The target is an FHA domain-containing protein from Microbacteriaceae: MESGGSIPRLITIGAGDPDISRNHLRVAVEGDTVVVTDLHSRNGTHVVAPGKPPVKLRAGEPTPVLTGTVMDLGGGWTIQVVGE

The starting binder is an antibody Fv, numbered sequentially along each chain: VH: QVQLVQSGAEVKKPGSSVKVSCKASGGIFSSLAISWVRQAPGQGLEWMGWINVGSGTTNYAQKFQGRVIITADESSNTAYMELNSLKSEDTAVYYCAKIPTYPIDSDYIYHLGPIDIWGQGTMVTVSS VL: DIVLTQTPLSLPVSLGDQASISCRSSQSLGGPIQIFQHHWYLQKPGQSPKLLIYKLSNRASGVPDRFSGSGSGTDFTLKISRVEAEDLGVYFCSQGTNDSSITFGAGTKLELK

In silico complex, binder last:
């Protein structure tokens, strides 16, 4: 959903919750591609693509992910990439 | 420590309305999100909606959209749930409950649970 | 809307048994990103539900360490290593999502054989 301009669709995931970082994960939707970036979080971000073992993201590195990928931010915080 | 105390049991006729109160103490009321959950006799839990007390923003489960009104009165530290057009299947225990709030997106606050503090419940019986 | 499928619906046990309860959530078709958290509640007869496990694996205050929660993706599990009498009651799984709705499973009644 656009917010009044041609800015990229960005979601910064984080909270005042002590279990995750306030600026933990950036999620950018670029056309059909979802790109995630761990923002140097305390606990890191693990991604689990469908049928694959967990892989820890390299902090600061934009990483494309497939539909159905689950991202684990730690502390029970789970994010799933789903189709539109 | 937040405590939630609800109004007493009610007996209602079909077609009428009920308004259940939920008084909060032991915390900052305007910082709370209050959820309403009901449980018909012998049945499971059914989420009805919530209110973010400070903003007055509400979100209702689709099943109850148009029949439920959730409000909060900061001057009395009390939340209310009103259910209109009552039917016999609305007979249930109605709980108010506290949920934490999380600013997950810089522009958004999400209510993901948990429901960590529950009121004692209010039995509402709908019979003719 | 999210559906939580909780299994089993009834779990007869002897005291001292291990117990395991499973919960699976459906995917929502809204938006490209789903944010969710999973919780467990115990309701003893005549009482309000109480928070047992929050955010997948965290025990609520006063919950003994024989209770553990785990899961991956949309599947999550509650385990009790050695069932005690005070553990009897109905267990509900729950999920909150980024549309700010909350969903409950149908419940699992843990009861003596």

The site centers on the target's strand from Trp77 to Val81. Light-chain CDR-L1 runs alongside it, pairing backbones with target Thr78, Gln80 and Val82, while heavy-chain CDR-H3 covers Trp77 and reaches the Gly14 loop. Light-chain Lys55 forms salt bridges with target Asp17 and Asp19. All structures and binding effects here are model predictions, not experimental findings.

## Design 1

With light-chain Gln34 to Ala and Asn98 to His in place, the binder is predicted to outbind the starting design. Light-chain Ala34 gives up the packing on target Val82 but keeps the backbone hydrogen bond to Gln80, which needs no particular side chain. Light-chain His98, like the asparagine, finds no steady partner, so the contacts leave the gain unexplained. Both changes go into the working design.

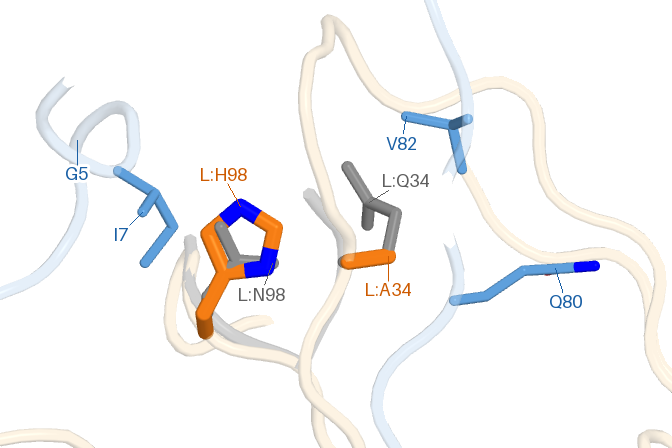
Light-chain Gln34 to Ala and Asn98 to His, with old side chains gray, new ones orange, and target Gly5, Ile7, Gln80 and Val82 blue. In every panel, a dashed line is a polar contact in that particular model; the text goes by what most predictions agree on, which may be fewer bonds.

## Design 2

Next come heavy-chain His111 to Val and light-chain His38 to Arg, and this binder is predicted to bind far more strongly than the working design. Neither histidine had a steady contact. Now the valine packs on target Trp77, a natural partner for a nonpolar side chain, and the longer arginine hydrogen-bonds to target Thr78. Heavy-chain Ile109 and light-chain Pro32 also settle on target Ile7. Either change could be responsible, and both are kept.

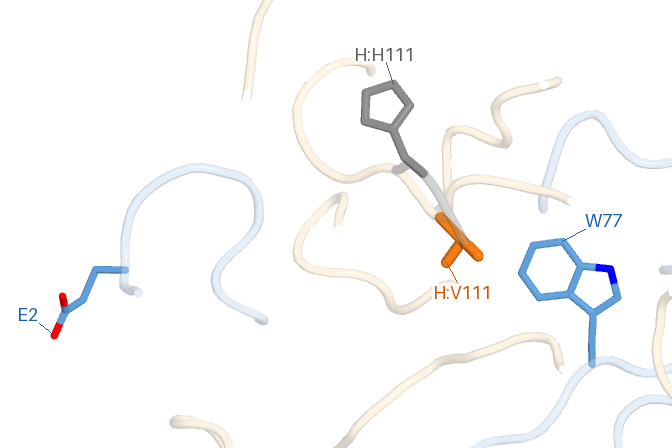
Heavy-chain His111 to Val, with target Glu2 and Trp77.

## Design 3

In this model, heavy-chain Tyr102 to Phe with light-chain Pro32 to Val leaves the binder much worse at binding the target. The phenylalanine still lies against target Asp17 and Trp77. The valine keeps proline's backbone bonds to target Val82 and Gly83 and its contact with Val29, but trades Ile7 for Glu84. Losing the tyrosine hydroxyl or proline's rigidity may matter, though such similar contacts hardly explain so large a drop.

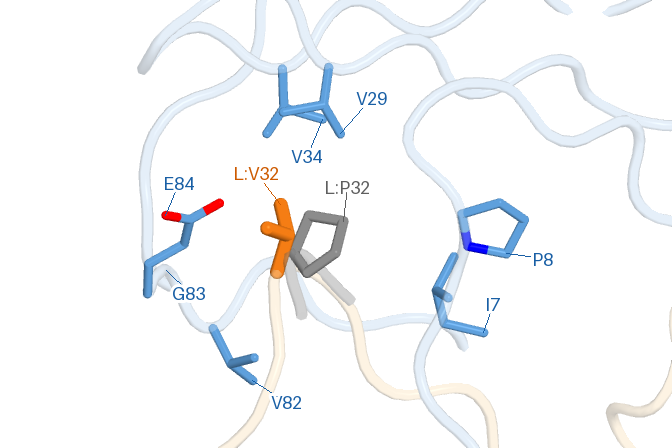
Light-chain Pro32 to Val, with target Ile7, Val29, Val82, Gly83 and Glu84.

## Design 4

In the variant with heavy-chain Ile104 to Leu and light-chain Pro32 to Val, the predicted hold on the target is weaker. Heavy-chain Ile104 packed on target Ile13 and made a backbone bond to Gly14; leucine does neither and only grazes Trp77, suggesting that branching matters as well as size. The valine again trades target Ile7 for Glu84, a poorer match for a nonpolar group.

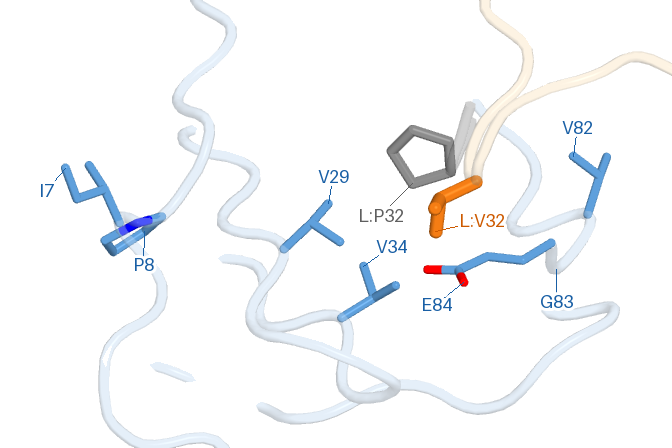
Light-chain Pro32 to Val, with target Ile7, Pro8, Val29 and Glu84.

## Design 5

With light-chain Leu56 to Ala and His98 to Asn, the binder is expected to underperform the working design. Leucine and alanine both just brush target Gly76. Light-chain His98, however, has by now come to rest on target Ile7, and asparagine loses that contact. Heavy-chain Ile104 also lets go of target Ile13 and Gly14, and a new salt bridge from heavy-chain Asp105 to target Arg9 apparently does not compensate.

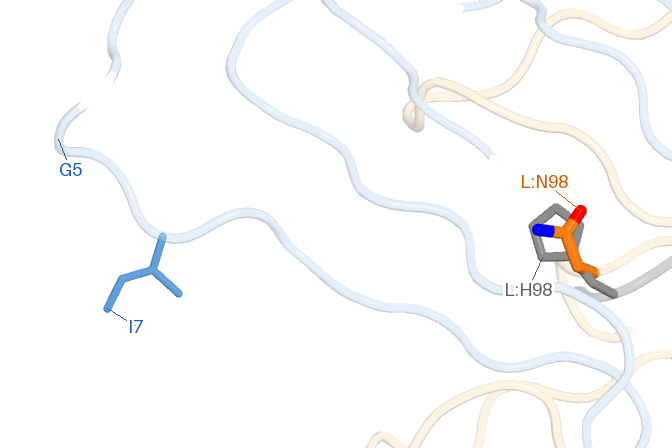
Light-chain His98 to Asn, with target Gly5 and Ile7.

## Design 6

Here the changes are light-chain Gln27 to Pro and Lys55 to Arg, and the modelled binding is far weaker. The glutamine packed on target Val82, whereas proline only skims Gln80. The arginine keeps the salt bridge to target Asp17 but loses Asp19, instead bonding to the Gly75 backbone and lying along Gly75 to Trp77. Heavy-chain contacts with target Ile11, Gly14 and Asp17 disappear, so the bulkier cation may be displacing CDR-H3.

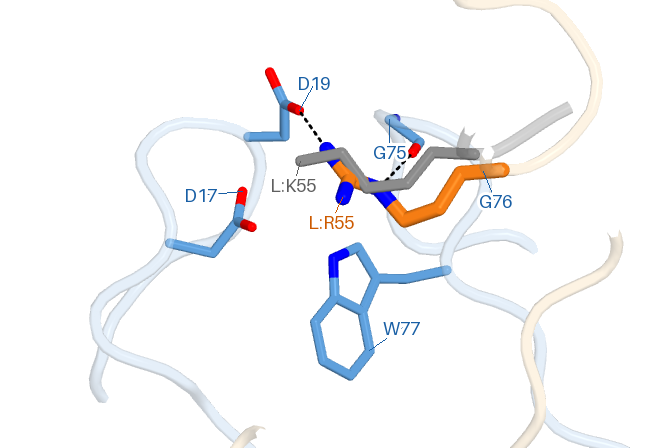
Light-chain Lys55 to Arg, with target Asp17, Asp19, Gly75, Gly76 and Trp77.

## Design 7

Heavy-chain Tyr102 to Gly with Asp105 to Glu appears, in this model, to leave the binder far worse at binding. The tyrosine lay on target Asp17 and Trp77, and the aspartate on Ile11. The variant has no reliable placement, so its contacts cannot be read. Glycine removes the ring and adds flexibility, which plausibly loosens CDR-H3, but the longer acid may contribute too.

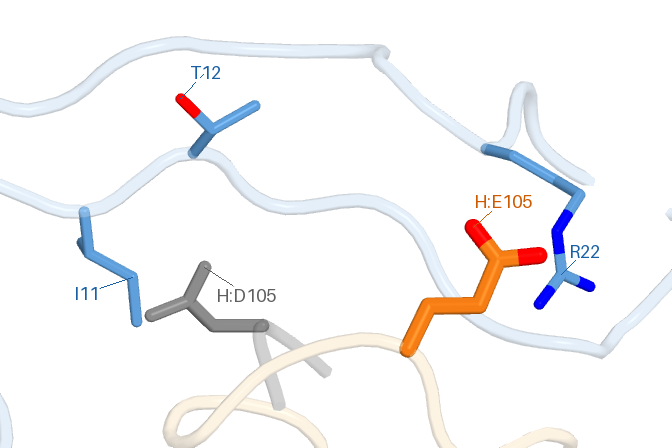
Heavy-chain Asp105 to Glu, overlaid on the working design's pose, with target Ile11, Thr12 and Arg22.

## Design 8

In the variant with heavy-chain Tyr102 to Met and Val111 to Arg, the computed hold is much weaker. Both original residues packed on target Trp77, and the model cannot settle on a binding mode without them. A flexible chain replacing a ring, and a charge replacing a small nonpolar group, probably suit that tryptophan poorly.

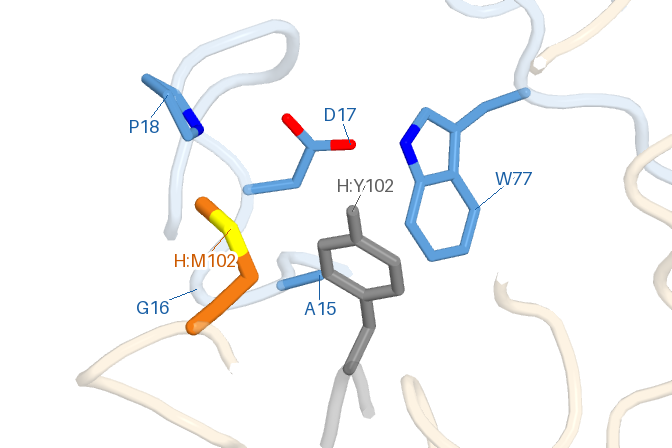
Heavy-chain Tyr102 to Met, overlaid on the working design's pose, with target Gly16, Asp17 and Trp77.

## Design 9

With heavy-chain Val111 to Thr and light-chain Pro32 to Ile, the binder is predicted to fall well short of the working design. No dependable pose emerges. Threonine has valine's shape but would bring a hydroxyl to target Trp77, while isoleucine lacks the ring that sat against target Ile7 and Val29 and restrained the loop. Either could be costly.

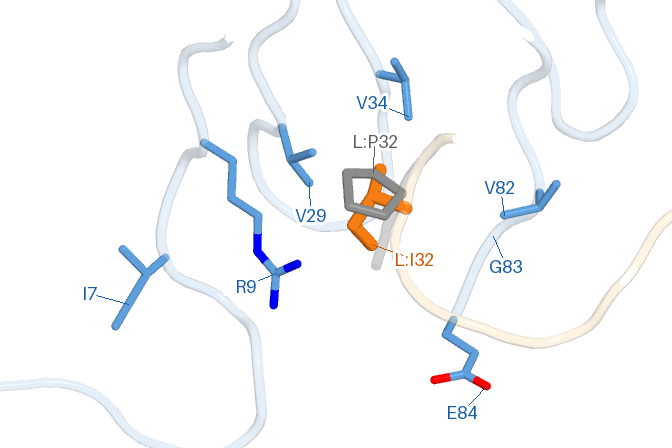
Light-chain Pro32 to Ile, with target Ile7, Val29, Val82 and Gly83.

## Design 10

This design carries light-chain Gly31 to Arg and Phe36 to Trp, and is predicted to bind much more weakly. Tryptophan reproduces phenylalanine's backbone bond to target Thr78 and its packing on Thr78 and Gln80. Arginine, like glycine, makes only glancing contact near target Val82 and Gly83. The losses are in the heavy chain, which releases target Ile7, Ile11 and Gly14, perhaps because the added bulk shifts the whole binder.

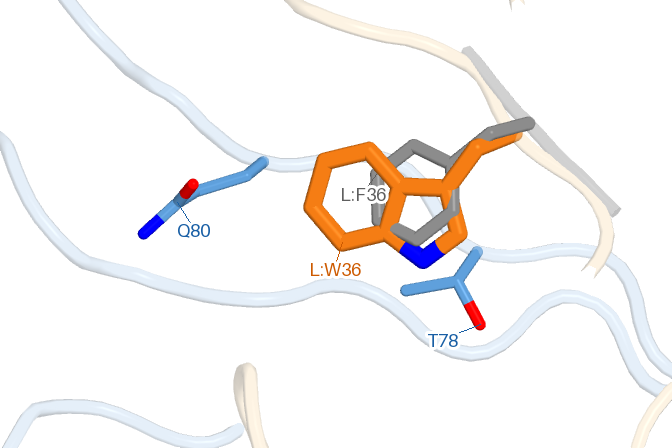
Light-chain Phe36 to Trp, with target Thr78 and Gln80.

## Design 11

In this model, light-chain Gly30 to Val with Gly31 to Leu makes for a far poorer binder. The first glycine had no steady contact and the second merely skirted target Val82 to Glu84, yet the variant cannot be placed with confidence. Glycine allows backbone angles that other residues resist, and CDR-L1 may need these to meet the strand.

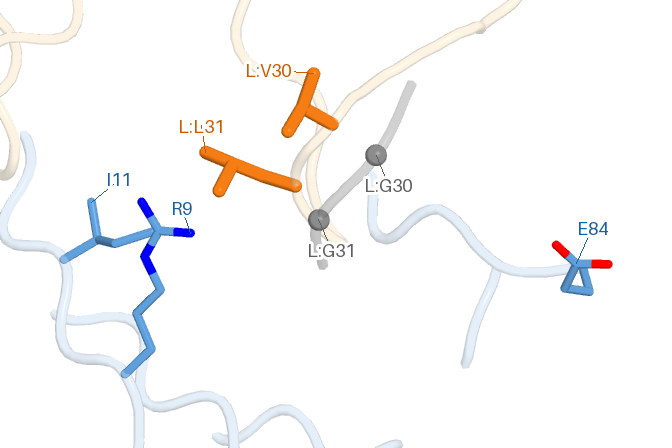
Light-chain Gly30 to Val and Gly31 to Leu, with target Arg9, Ile11 and Glu84.

## Design 12

In the variant with heavy-chain Ile104 to Arg and Val111 to Ile, the predicted hold is far weaker. The pose is too uncertain to give new contacts. Arginine would put a charge where isoleucine packed on target Ile13, and the extra carbon at heavy-chain position 111 might crowd target Trp77, but the effects cannot be separated.

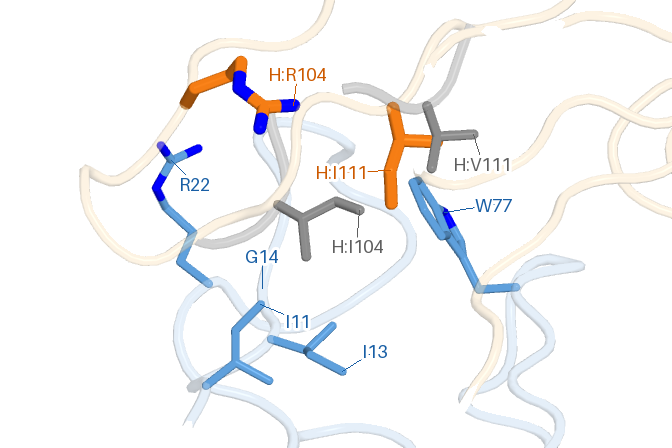
Heavy-chain Ile104 to Arg and Val111 to Ile, overlaid on the working design's pose, with target Ile13, Gly14 and Trp77.

## Design 13

With heavy-chain Tyr108 to Trp and light-chain Leu56 to Ile, the binder roughly matches the working design in predicted binding. The tyrosine had no steady partner, and tryptophan only grazes target Gly4 to Ser6. Isoleucine brushes target Gly76 just as leucine did. Both positions seem peripheral enough to tolerate similar side chains, and neither change is kept.

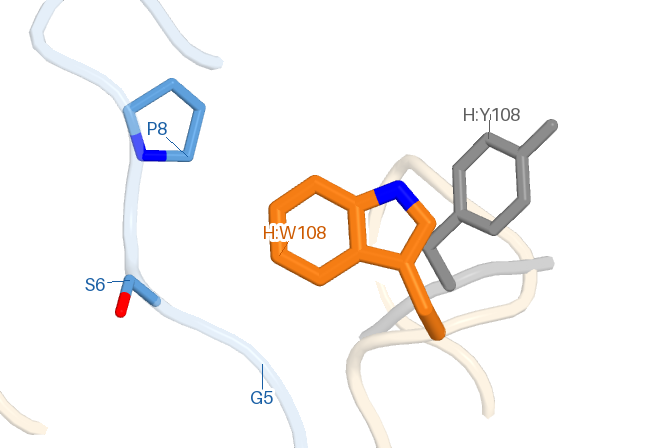
Heavy-chain Tyr108 to Trp, with target Gly5, Ser6 and Pro8.

## Design 14

Light-chain Pro32 to Phe is paired with Lys55 to Arg, and this binder is expected to bind more weakly. Phenylalanine spreads beyond target Ile7 and Val29 onto Pro8, Arg9, Val27 and Val34, but loses the backbone bond to Gly83. Arginine now holds both target aspartates and again lies along Gly75 to Trp77, while heavy-chain Tyr102 again leaves target Asp17. The broader packing may come at the cost of loop geometry.

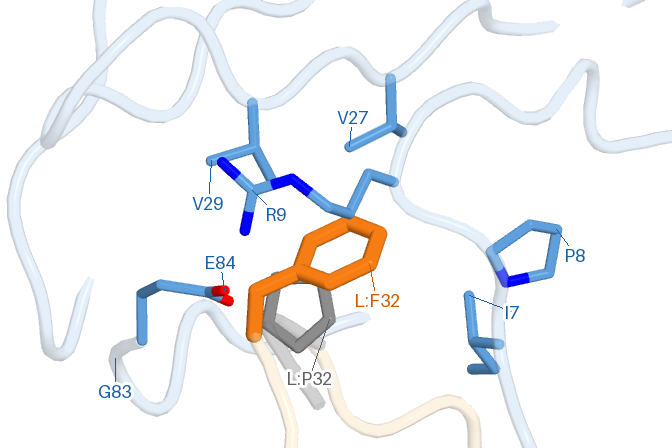
Light-chain Pro32 to Phe, with target Ile7, Pro8, Arg9, Val27, Val29 and Gly83.

## Design 15

In this model, heavy-chain Thr57 to Ile with light-chain Asp99 to Asn leaves the binder better at binding. Neither threonine nor isoleucine makes steady contact. The aspartate only grazed target Gly4, whereas asparagine packs on Gly5, perhaps because a neutral amide approaches that backbone more easily. Heavy-chain Asp105 gains target Thr12, while heavy-chain Ile104 loses its bond to target Gly14. Both changes are kept, with the credit unresolved.

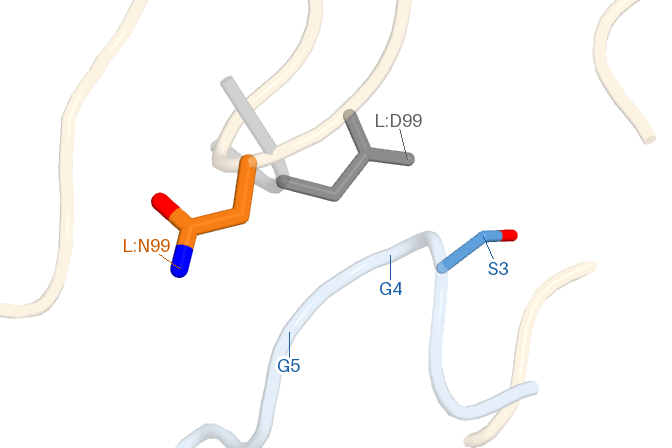
Light-chain Asp99 to Asn, with target Ser3, Gly4 and Gly5.

## What the target wants

Design 15 is the best overall, with a confidently modelled interface and predicted binding far stronger than at the start. It carries heavy-chain Thr57 to Ile and His111 to Val, and light-chain Gln34 to Ala, His38 to Arg, Asn98 to His and Asp99 to Asn.

Its sequence is: VH: QVQLVQSGAEVKKPGSSVKVSCKASGGIFSSLAISWVRQAPGQGLEWMGWINVGSGITNYAQKFQGRVIITADESSNTAYMELNSLKSEDTAVYYCAKIPTYPIDSDYIYVLGPIDIWGQGTMVTVSS VL: DIVLTQTPLSLPVSLGDQASISCRSSQSLGGPIAIFQRHWYLQKPGQSPKLLIYKLSNRASGVPDRFSGSGSGTDFTLKISRVEAEDLGVYFCSQGTHNSSITFGAGTKLELK

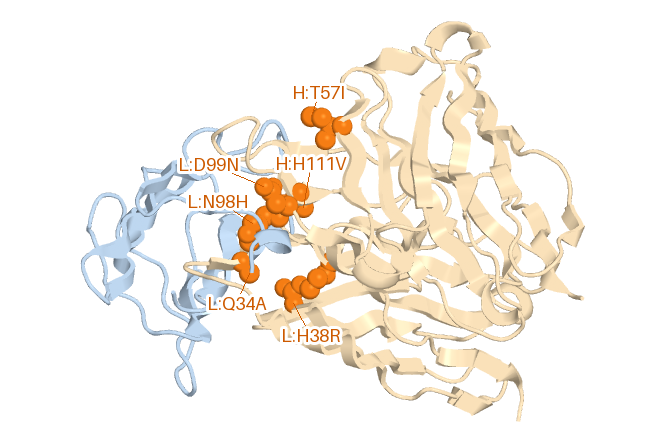
The final complex, with the target pale blue, the binder pale orange and side chains that differ from the start as orange spheres.

The predictions favor a CDR-L1 that pairs its backbone with target Thr78, Gln80, Val82 and Gly83. That means light-chain glycines at 30 and 31, proline at 32, nonpolar Ile33 and Ile35 against target Ile79 and its neighbors, and aromatic Phe36 over the strand. Alanine suffices at light-chain 34, and light-chain Arg38 supplies a hydrogen bond to target Thr78.

They also favor snug nonpolar cover for target Trp77 from heavy-chain Tyr102, Ile104 and Val111, with heavy-chain Asp105 now making the backbone bond to target Gly14. Light-chain Lys55 suits target Asp17 and Asp19. Near the target's N-terminus, heavy-chain Ile109 and light-chain His98 cover Ile7, and neutral light-chain Asn99 sits on Gly5.

Since changes always come in pairs, these preferences are inferences. Still, the predictions argue against bulk at light-chain 30 and 31, arginine at light-chain 55, and replacing light-chain Pro32 or heavy-chain Tyr102, Ile104 or Val111, even with close relatives.